# Side chains at the interface of a minibinder and an N-acetyltransferase

Let's begin with the starting design, a 74-residue minibinder that sat with two helices against an N-acetyltransferase from the Terrabacteria group. All structures and binding effects here are computed predictions, and experiments might show something different.

The target sequence, possibly one domain of the protein: MHETVLTITSMETLEEALAFKTLNEEWIARIFTIEEADRVILDNPVENIMNRGGDVLIARDSDSIVGCVALVPTGAGVFELSKMSVTPELRGRGYGRKIIHAAINHARGLGATSLFLGSSTKLPNAVHLYESVGFKHVPVEQIRPMPYVRADVFMDMELVNTKTIFFKSQ

The starting binder: MSWEDEAAELLKLLRRLRKAYGGPFAKVWADFFNIMVEVIEAGENVEERARAIIEEHKRKLAEARREHARERGQ

This is the structural model for those sequences.
Amino acid sequence: MHETVLTITSMETLEEALAFKTLNEEWIARIFTIEEADRVILDNPVENIMNRGGDVLIARDSDSIVGCVALVPTGAGVFELSKMSVTPELRGRGYGRKIIHAAINHARGLGATSLFLGSSTKLPNAVHLYESVGFKHVPVEQIRPMPYVRADVFMDMELVNTKTIFFKSQ
Amino acid sequence: MSWEDEAAELLKLLRRLRKAYGGPFAKVWADFFNIMVEVIEAGENVEERARAIIEEHKRKLAEARREHARERGQ
Repeated sequence: MHETVLTITSMETLEEALAFKTLNEEWIARIFTIEEADRVILDNPVENIMNRGGDVLIARDSDSIVGCVALVPTGAGVFELSKMSVTPELRGRGYGRKIIHAAINHARGLGATSLFLGSSTKLPNAVHLYESVGFKHVPVEQIRPMPYVRADVFMDMELVNTKTIFFKSQ
Repeated sequence: MSWEDEAAELLKLLRRLRKAYGGPFAKVWADFFNIMVEVIEAGENVEERARAIIEEHKRKLAEARREHARERGQ
């Protein structure tokens, strides 16, 4: 019995960039329709994410790319968690949880103070996963403008522990 | 040296320069990365097109280096 170990690192190669695009096009085209905001991110993630202070993370099981996620900066320490995917054949094996945890840790290293995301009621497994790792639903009156028409579930997570900071200062 | 190896080496160099100095290197890095992915995805005349793009971006890198040197040699 062999436990699978994922290596989750920043996108660096042309193969990884192509995989980021194709892994995300698969679920978007299957369940929804590819929107202009998707093309901006997926066709040129280096310019539109990485050169702006964000990152794209690629998950590998040995030599195989099995998943990805993007951290898109939106200003003031707020990052959008976007374009999360796990290869269809490997869903349900905990890879998504490992990828999200790595993304949260990586976002802290980028200086993020909070994460937000838009998801969909058509993606109940993703919504449940986000809930399980600590994302909270956003009240409708506090929803940020979102680039994707398909998004109807909005969640966020604070990355700075105000309680710990307050306790230490006393 | 295969075009794949040459592209990988240029990409690594551009990534390091972008991380160290930003500015024009970040632009060259993003353009090279994007255009090469497009060529590979299209799958037509890949080697010929890739070699032309590599040579073009070597020239753009040389220009970025001259621009960087002027900013440092004030």

The binder's second helix supplied most of the contacts. Its F33 lay against target residues M11 through L14, along with A17 and V46. To one side, binder A26, W29 and A30 covered the target patch of V46, E47, M50 and N51, and binder N34 met target N44. To the other, binder M36 and I40 rested on target L14, and binder E41 paired with target K21.

From the first helix, binder L11 touched target L14, binder R15 formed a salt bridge with target E12, and binder R18 hydrogen-bonded to target N51 and the M50 backbone. We will compare each variant with its parent, meaning the best design up to that point.

## Across the two binder helices

The first variant, R15D/A30L, ranked worse than the start. It could not be placed on the target with confidence, so we have only the old contacts to reason from. Aspartate would put a negative charge where R15 had paired with target E12, and leucine might crowd target V46 and E47, where alanine had fitted. Either substitution could have been responsible.

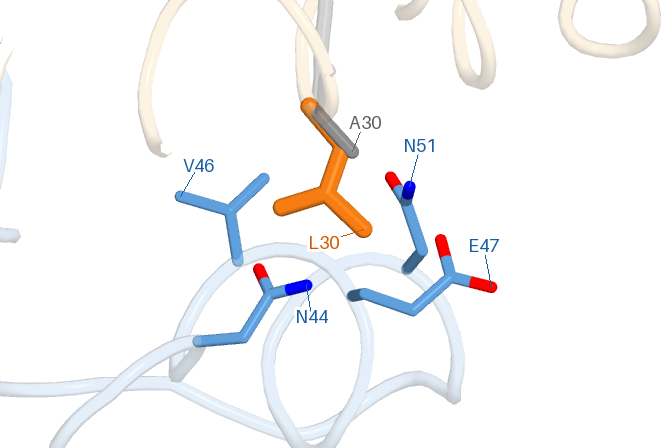
A30L is overlaid on the parent's pose, with the old side chain gray, the new one orange, and target N44, V46, E47 and N51 blue. Each close-up shows one of several predicted models, with close polar atoms joined by dashes; the description keeps to bonds found in a majority of the models.

L11M, in the first helix, gave a predicted loss. Leucine had rested against target L14, and the methionine variant had no reliable placement. Both residues are hydrophobic, so the branched shape of leucine may have mattered.

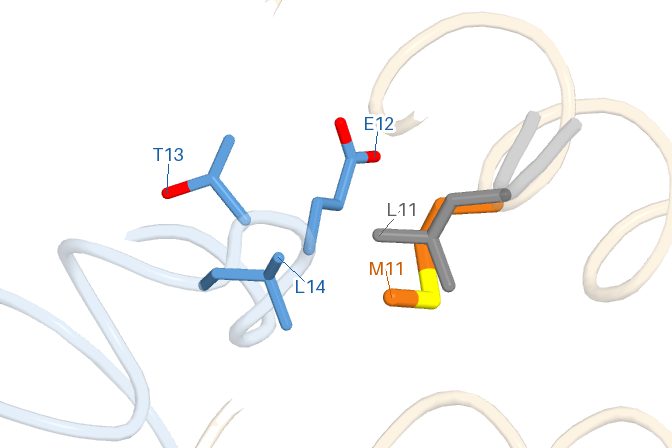
L11M is shown beside target E12, T13 and L14.

With A26N, predicted binding was reduced. Binder A26 had hydrogen-bonded to target N51 through its backbone, which asparagine could in principle also do. Perhaps the larger side chain was hard to accommodate, but the variant's pose was too uncertain to tell.

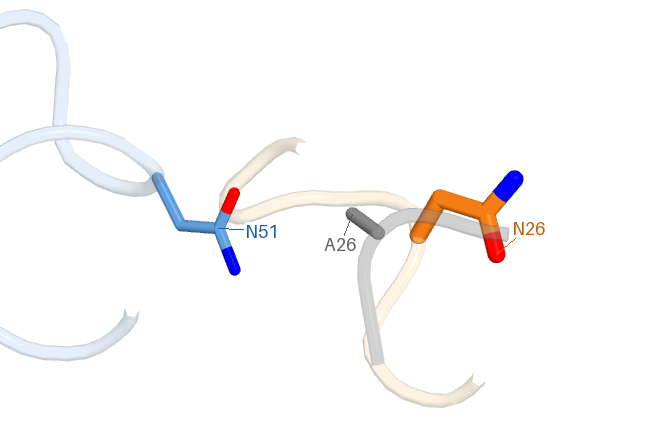
A26N is laid onto the parent's pose next to target N51.

N34D was predicted to be deleterious. Asparagine had lain against N44 in a target loop, and no dependable pose emerged for its replacement. Notice, though, that target D43 and E47 were nearby. Aspartate keeps roughly the same shape while adding a negative charge, which those acidic neighbours may have repelled.

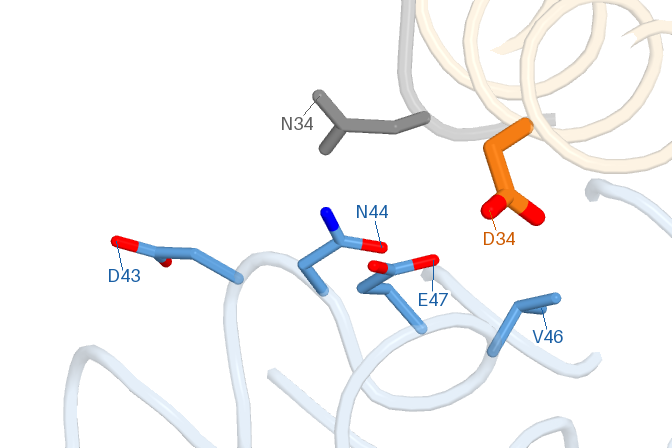
N34D is superimposed on the parent's pose with target D43, N44, V46 and E47.

The W29L variant was predicted to bind worse. The broad tryptophan ring had spanned target V46, M50 and N51. Leucine probably could not cover as much of that surface, although the variant's position on the target remained unresolved.

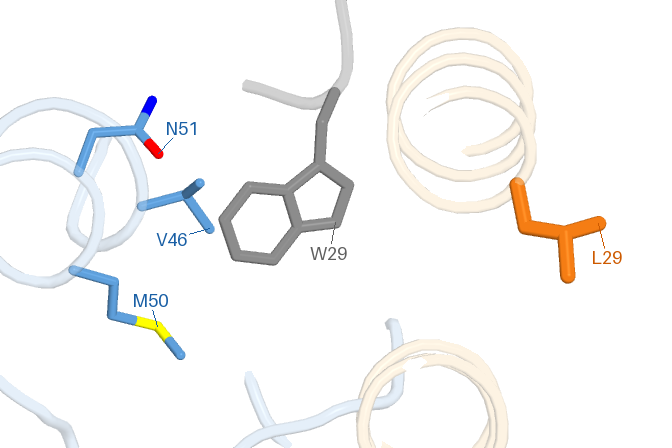
W29L is overlaid on the parent's pose against target V46, M50 and N51.

N34R brought a large predicted gain and became the new parent. Arginine lay against target N44 just as asparagine had, with no new salt bridge, so the contacts alone did not explain the result. A plausible reading is that positive charge suited the acidic surroundings of target D43 and E47, which would also fit the loss with aspartate.

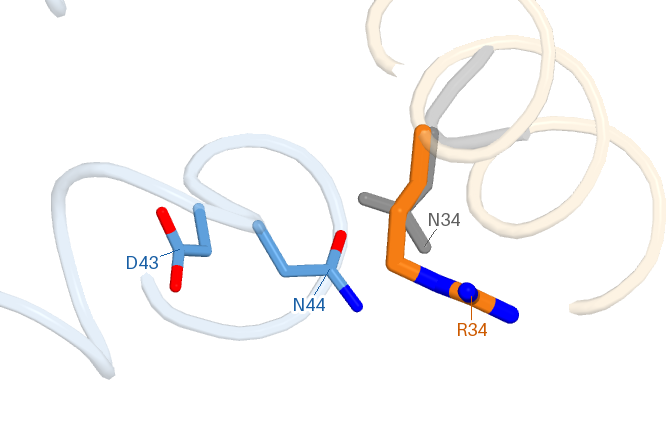
N34R appears alongside target D43 and N44.

## The second helix and the target helices facing it

On this new parent, V37A ranked far worse. Binder V37 had been touching target L14 and L18, and the alanine variant could not be positioned reliably. Trimming valine to a methyl side chain presumably left these hydrophobic residues less well covered.

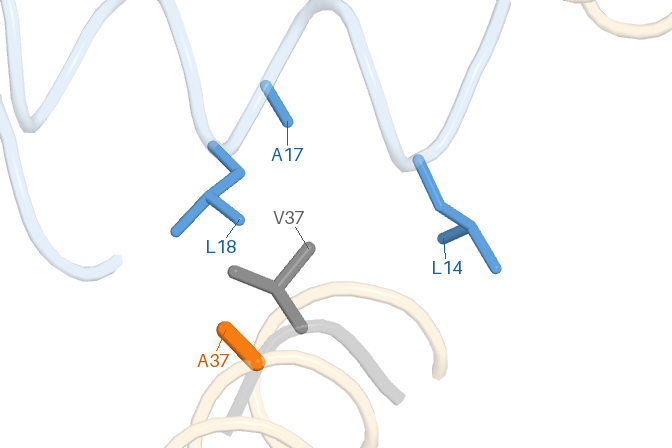
V37A is laid onto the parent's pose near target L14, A17 and L18.

A30V produced a large predicted loss. Alanine had sat against target V46 and E47, whereas valine yielded no trustworthy pose. This time position 30 was changed alone, and the result suggested little room for a branched side chain. Valine's weaker preference for helices may also have contributed.

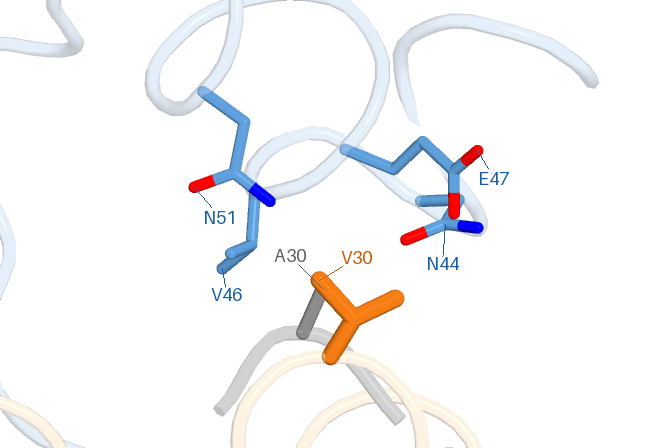
A30V is shown among target N44, V46, E47 and N51.

The pair A30N/E41W was predicted to bind far worse. Binder N30 traded the packing against target V46 and E47 for a hydrogen bond to target N51. Binder W41 still touched target L18 and K21 but could not form the salt bridge.

The whole binder also shifted. Its R34 now reached target V46, but its R18 and A26 lost their hydrogen bonds to the target's M50 and N51 patch. So a new hydrogen bond came at the expense of existing ones, and we cannot assign the damage to either substitution alone.

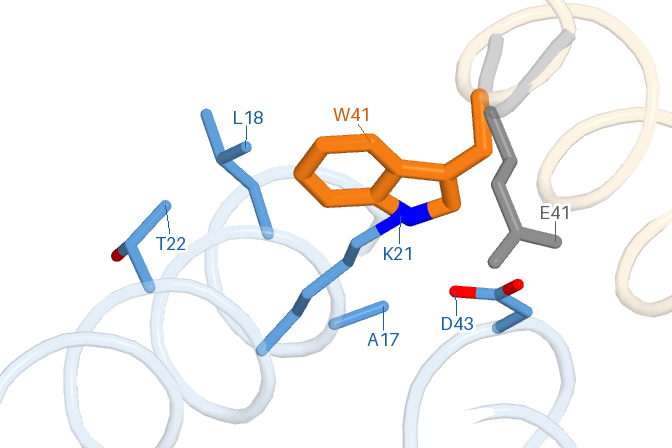
E41W is shown with target A17, L18, K21, T22 and D43, with the parent laid onto the variant's pose.

E41M, made by itself, reduced predicted binding. Methionine kept contact with target L18 and K21, added target A17 and D43, and removed a negative charge close to target E25. But it also gave up the salt bridge to K21, which was apparently worth more than the extra packing. Tryptophan had forfeited the same pairing.

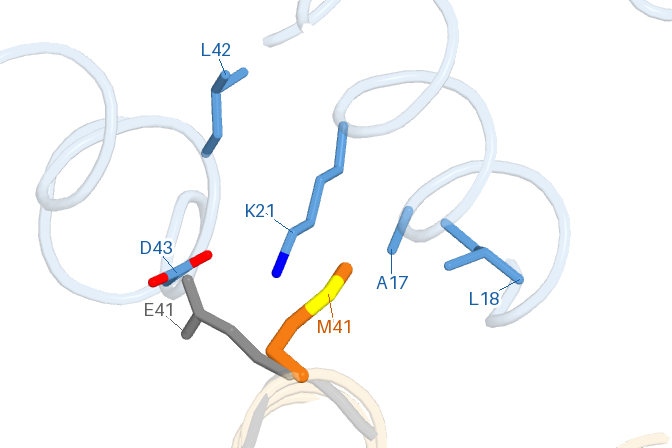
E41M is shown with target A17, L18, K21, L42 and D43, with the parent superimposed on the new pose.

## The first helix and the target's E12 to L18 stretch

R15K was predicted to be neutral, and the parent kept its arginine. Lysine preserved the salt bridge with target E12 while losing arginine's packing against it. That suggested the positive charge counted for more than the exact shape carrying it.

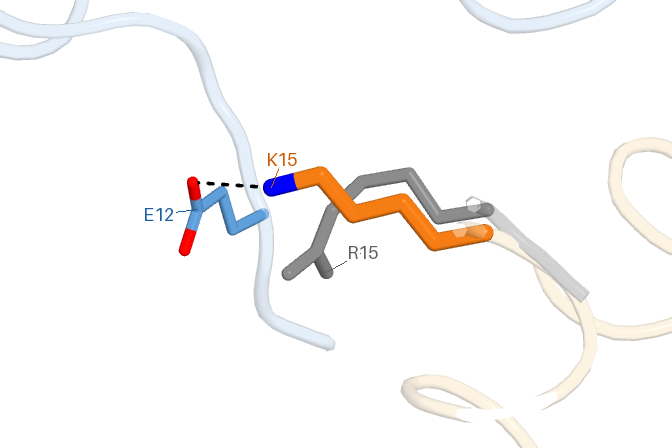
R15K is shown facing target E12.

L11T/R18M ranked worse than the parent. Where leucine had packed against target L14, the shorter, more polar threonine only grazed target E12 and L14. At binder position 18, methionine lost the hydrogen bonds to target M50 and N51 and merely brushed N51. Both sites loosened together, so this comparison could not separate their effects.

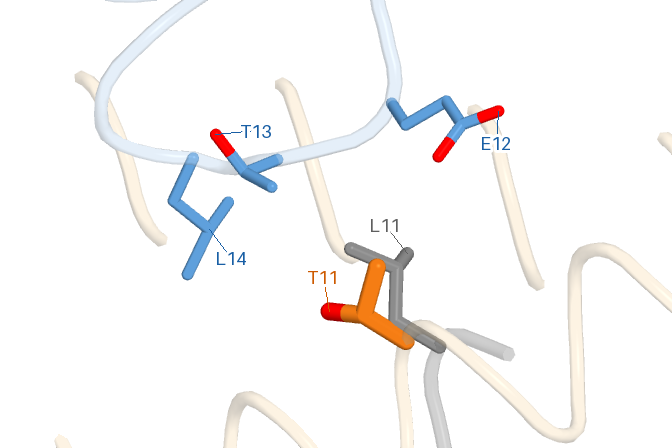
L11T appears next to target E12, T13 and L14.

Across from the same stretch, V37Q in the second helix was predicted to be strongly deleterious. Glutamine stayed against target L18 and hydrogen-bonded to the backbone of target L42, while binder I40 picked up contact with L18 too. However, position 37 no longer touched target L14. Taken with the alanine result, this pointed to a site that preferred a nonpolar side chain of about valine's size.

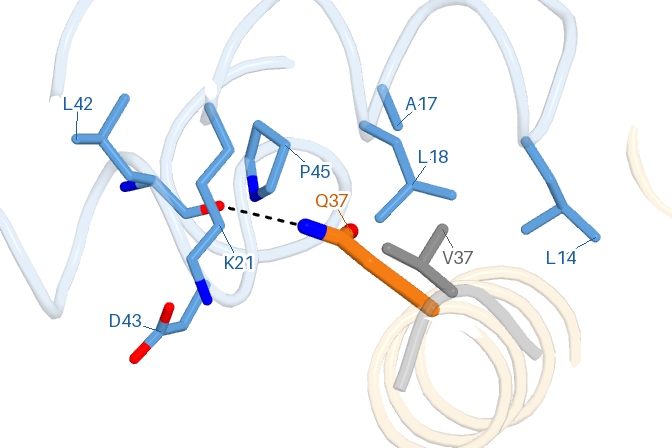
V37Q is shown amid target L14, A17, L18, K21, L42, D43 and P45.

With D5E/R18A, predicted binding improved, and both substitutions joined N34R in the parent. Binder position 5 made no consistent target contact before or after. Alanine at 18 gave up arginine's hydrogen bonds to target M50 and N51, while binder L11 gained contact with target T13.

Those changes offered no clear explanation. Both substitutions may have favoured the helix or let it settle differently, but neither was tested alone. We can say that the R18 hydrogen bonds were dispensable here, which casts some suspicion on L11T in the earlier pair.

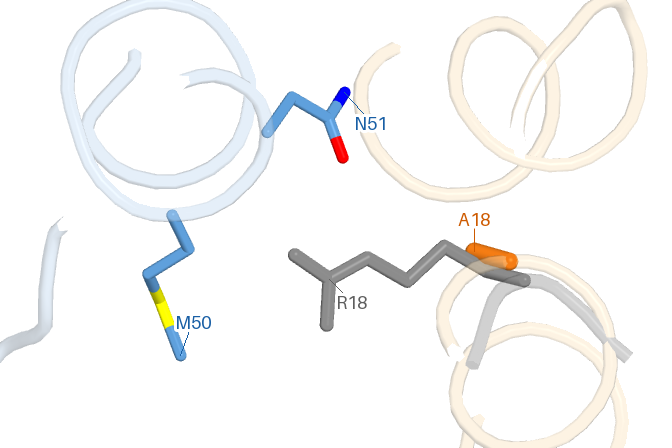
R18A is shown opposite target M50 and N51.

## The target loops and the centre of the interface

The reversion R34N ranked far worse than this updated parent. Asparagine retained the packing against target N44 and even added a hydrogen bond to it. Arginine had now been preferred in two backgrounds, consistent with the idea that its charge mattered more than a local hydrogen bond.

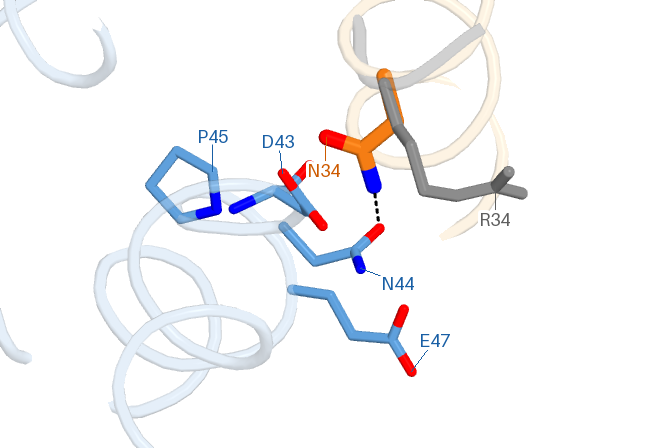
R34N appears with target D43, N44, P45 and E47.

For L11H, predicted binding was sharply reduced. Leucine had lain against target T13 and L14, whereas histidine touched target E12 and hydrogen-bonded to its backbone. The effects spread: binder F33 lost contact with target E12 and T13, and binder V37 with target L18. As the methionine and threonine variants had hinted, leucine's particular fit may have helped seat the surrounding interface.

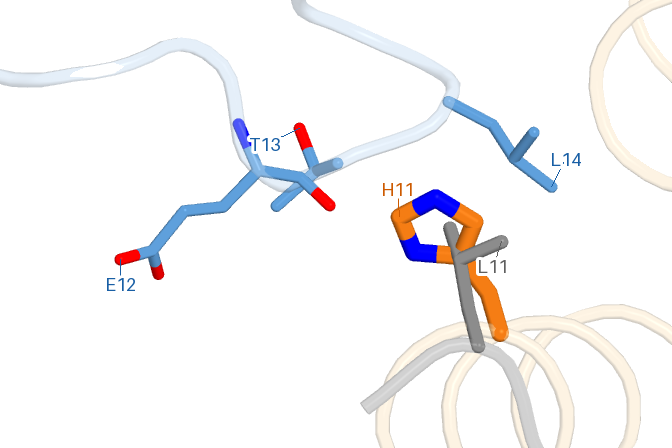
L11H is drawn with target E12, T13 and L14.

F33M ranked better and was carried forward. Methionine kept the ring's contacts with target T13, L14, A17 and V46 and let go of target M11 and E12. A smaller footprint does not itself explain a gain, but a flexible chain may have fitted this central site more comfortably than a rigid ring.

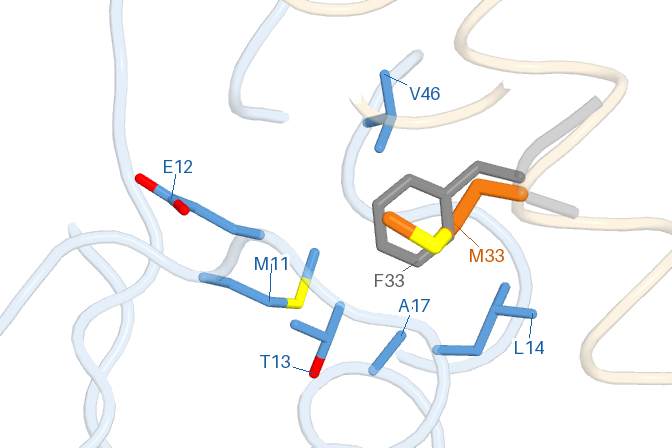
F33M is shown among target M11, E12, T13, L14, A17 and V46.

A30R/M33W led to a large predicted loss. In the parent, both positions had touched target V46, with A30 also against target E47 and M33 against target T13, L14 and A17. The variant had no credible placement. Enlarging both probably overfilled the space, even with an acidic residue near the arginine, though their separate effects remained unknown.

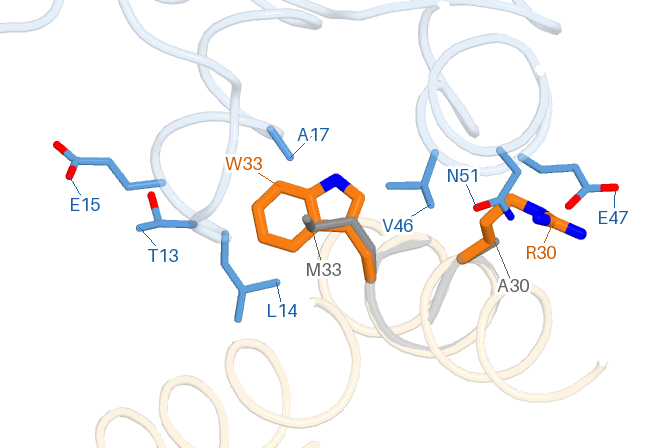
M33W and A30R are overlaid on the parent's pose with target T13, L14, E15, A17, V46, E47 and N51.

## The interface as a whole

The best design of the series carried D5E/R18A/F33M/N34R. It ranked far better than the start, and its interface was predicted with confidence.

Its sequence: MSWEEEAAELLKLLRRLAKAYGGPFAKVWADFMRIMVEVIEAGENVEERARAIIEEHKRKLAEARREHARERGQ

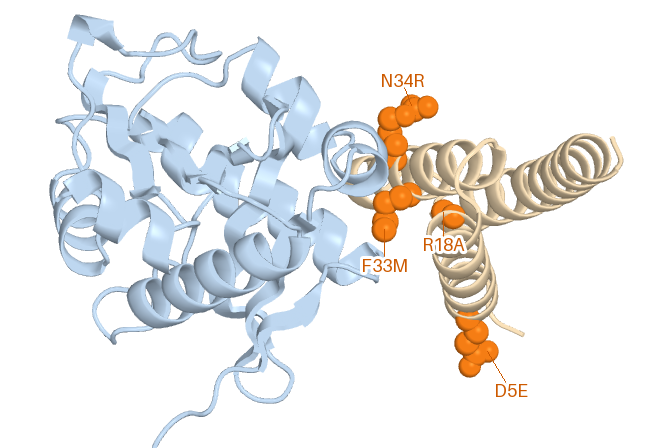
The whole final complex is shown with the target pale blue, the binder pale orange and the side chains that differ from the start as orange spheres.

So what did this target want from a binder? The predictions favoured a closely fitted hydrophobic centre: binder L11 against target T13 and L14, methionine at 33 between target L14 and V46, and valine at 37 against target L18. They also favoured broad tryptophan at 29 over target V46, M50 and N51, with small alanines beside it at 26 and 30. Binder M36 and I40 covered target L14 as well, but were never varied.

Around that centre, the predictions favoured complementary charges on the binder: arginine at 34 near the target's acidic D43 and E47, glutamate at 41 opposite target K21, and arginine or lysine at 15 opposite target E12. Binder position 18 needed no hydrogen-bonding side chain.

The changes to avoid, by these predictions, were extra bulk at 26 or 30, smaller side chains at 29 or 37, a negative charge at 34, and loss of the salt bridge at 41. At 11 and 37, trading well-fitted nonpolar packing for a new hydrogen bond came with a large predicted loss.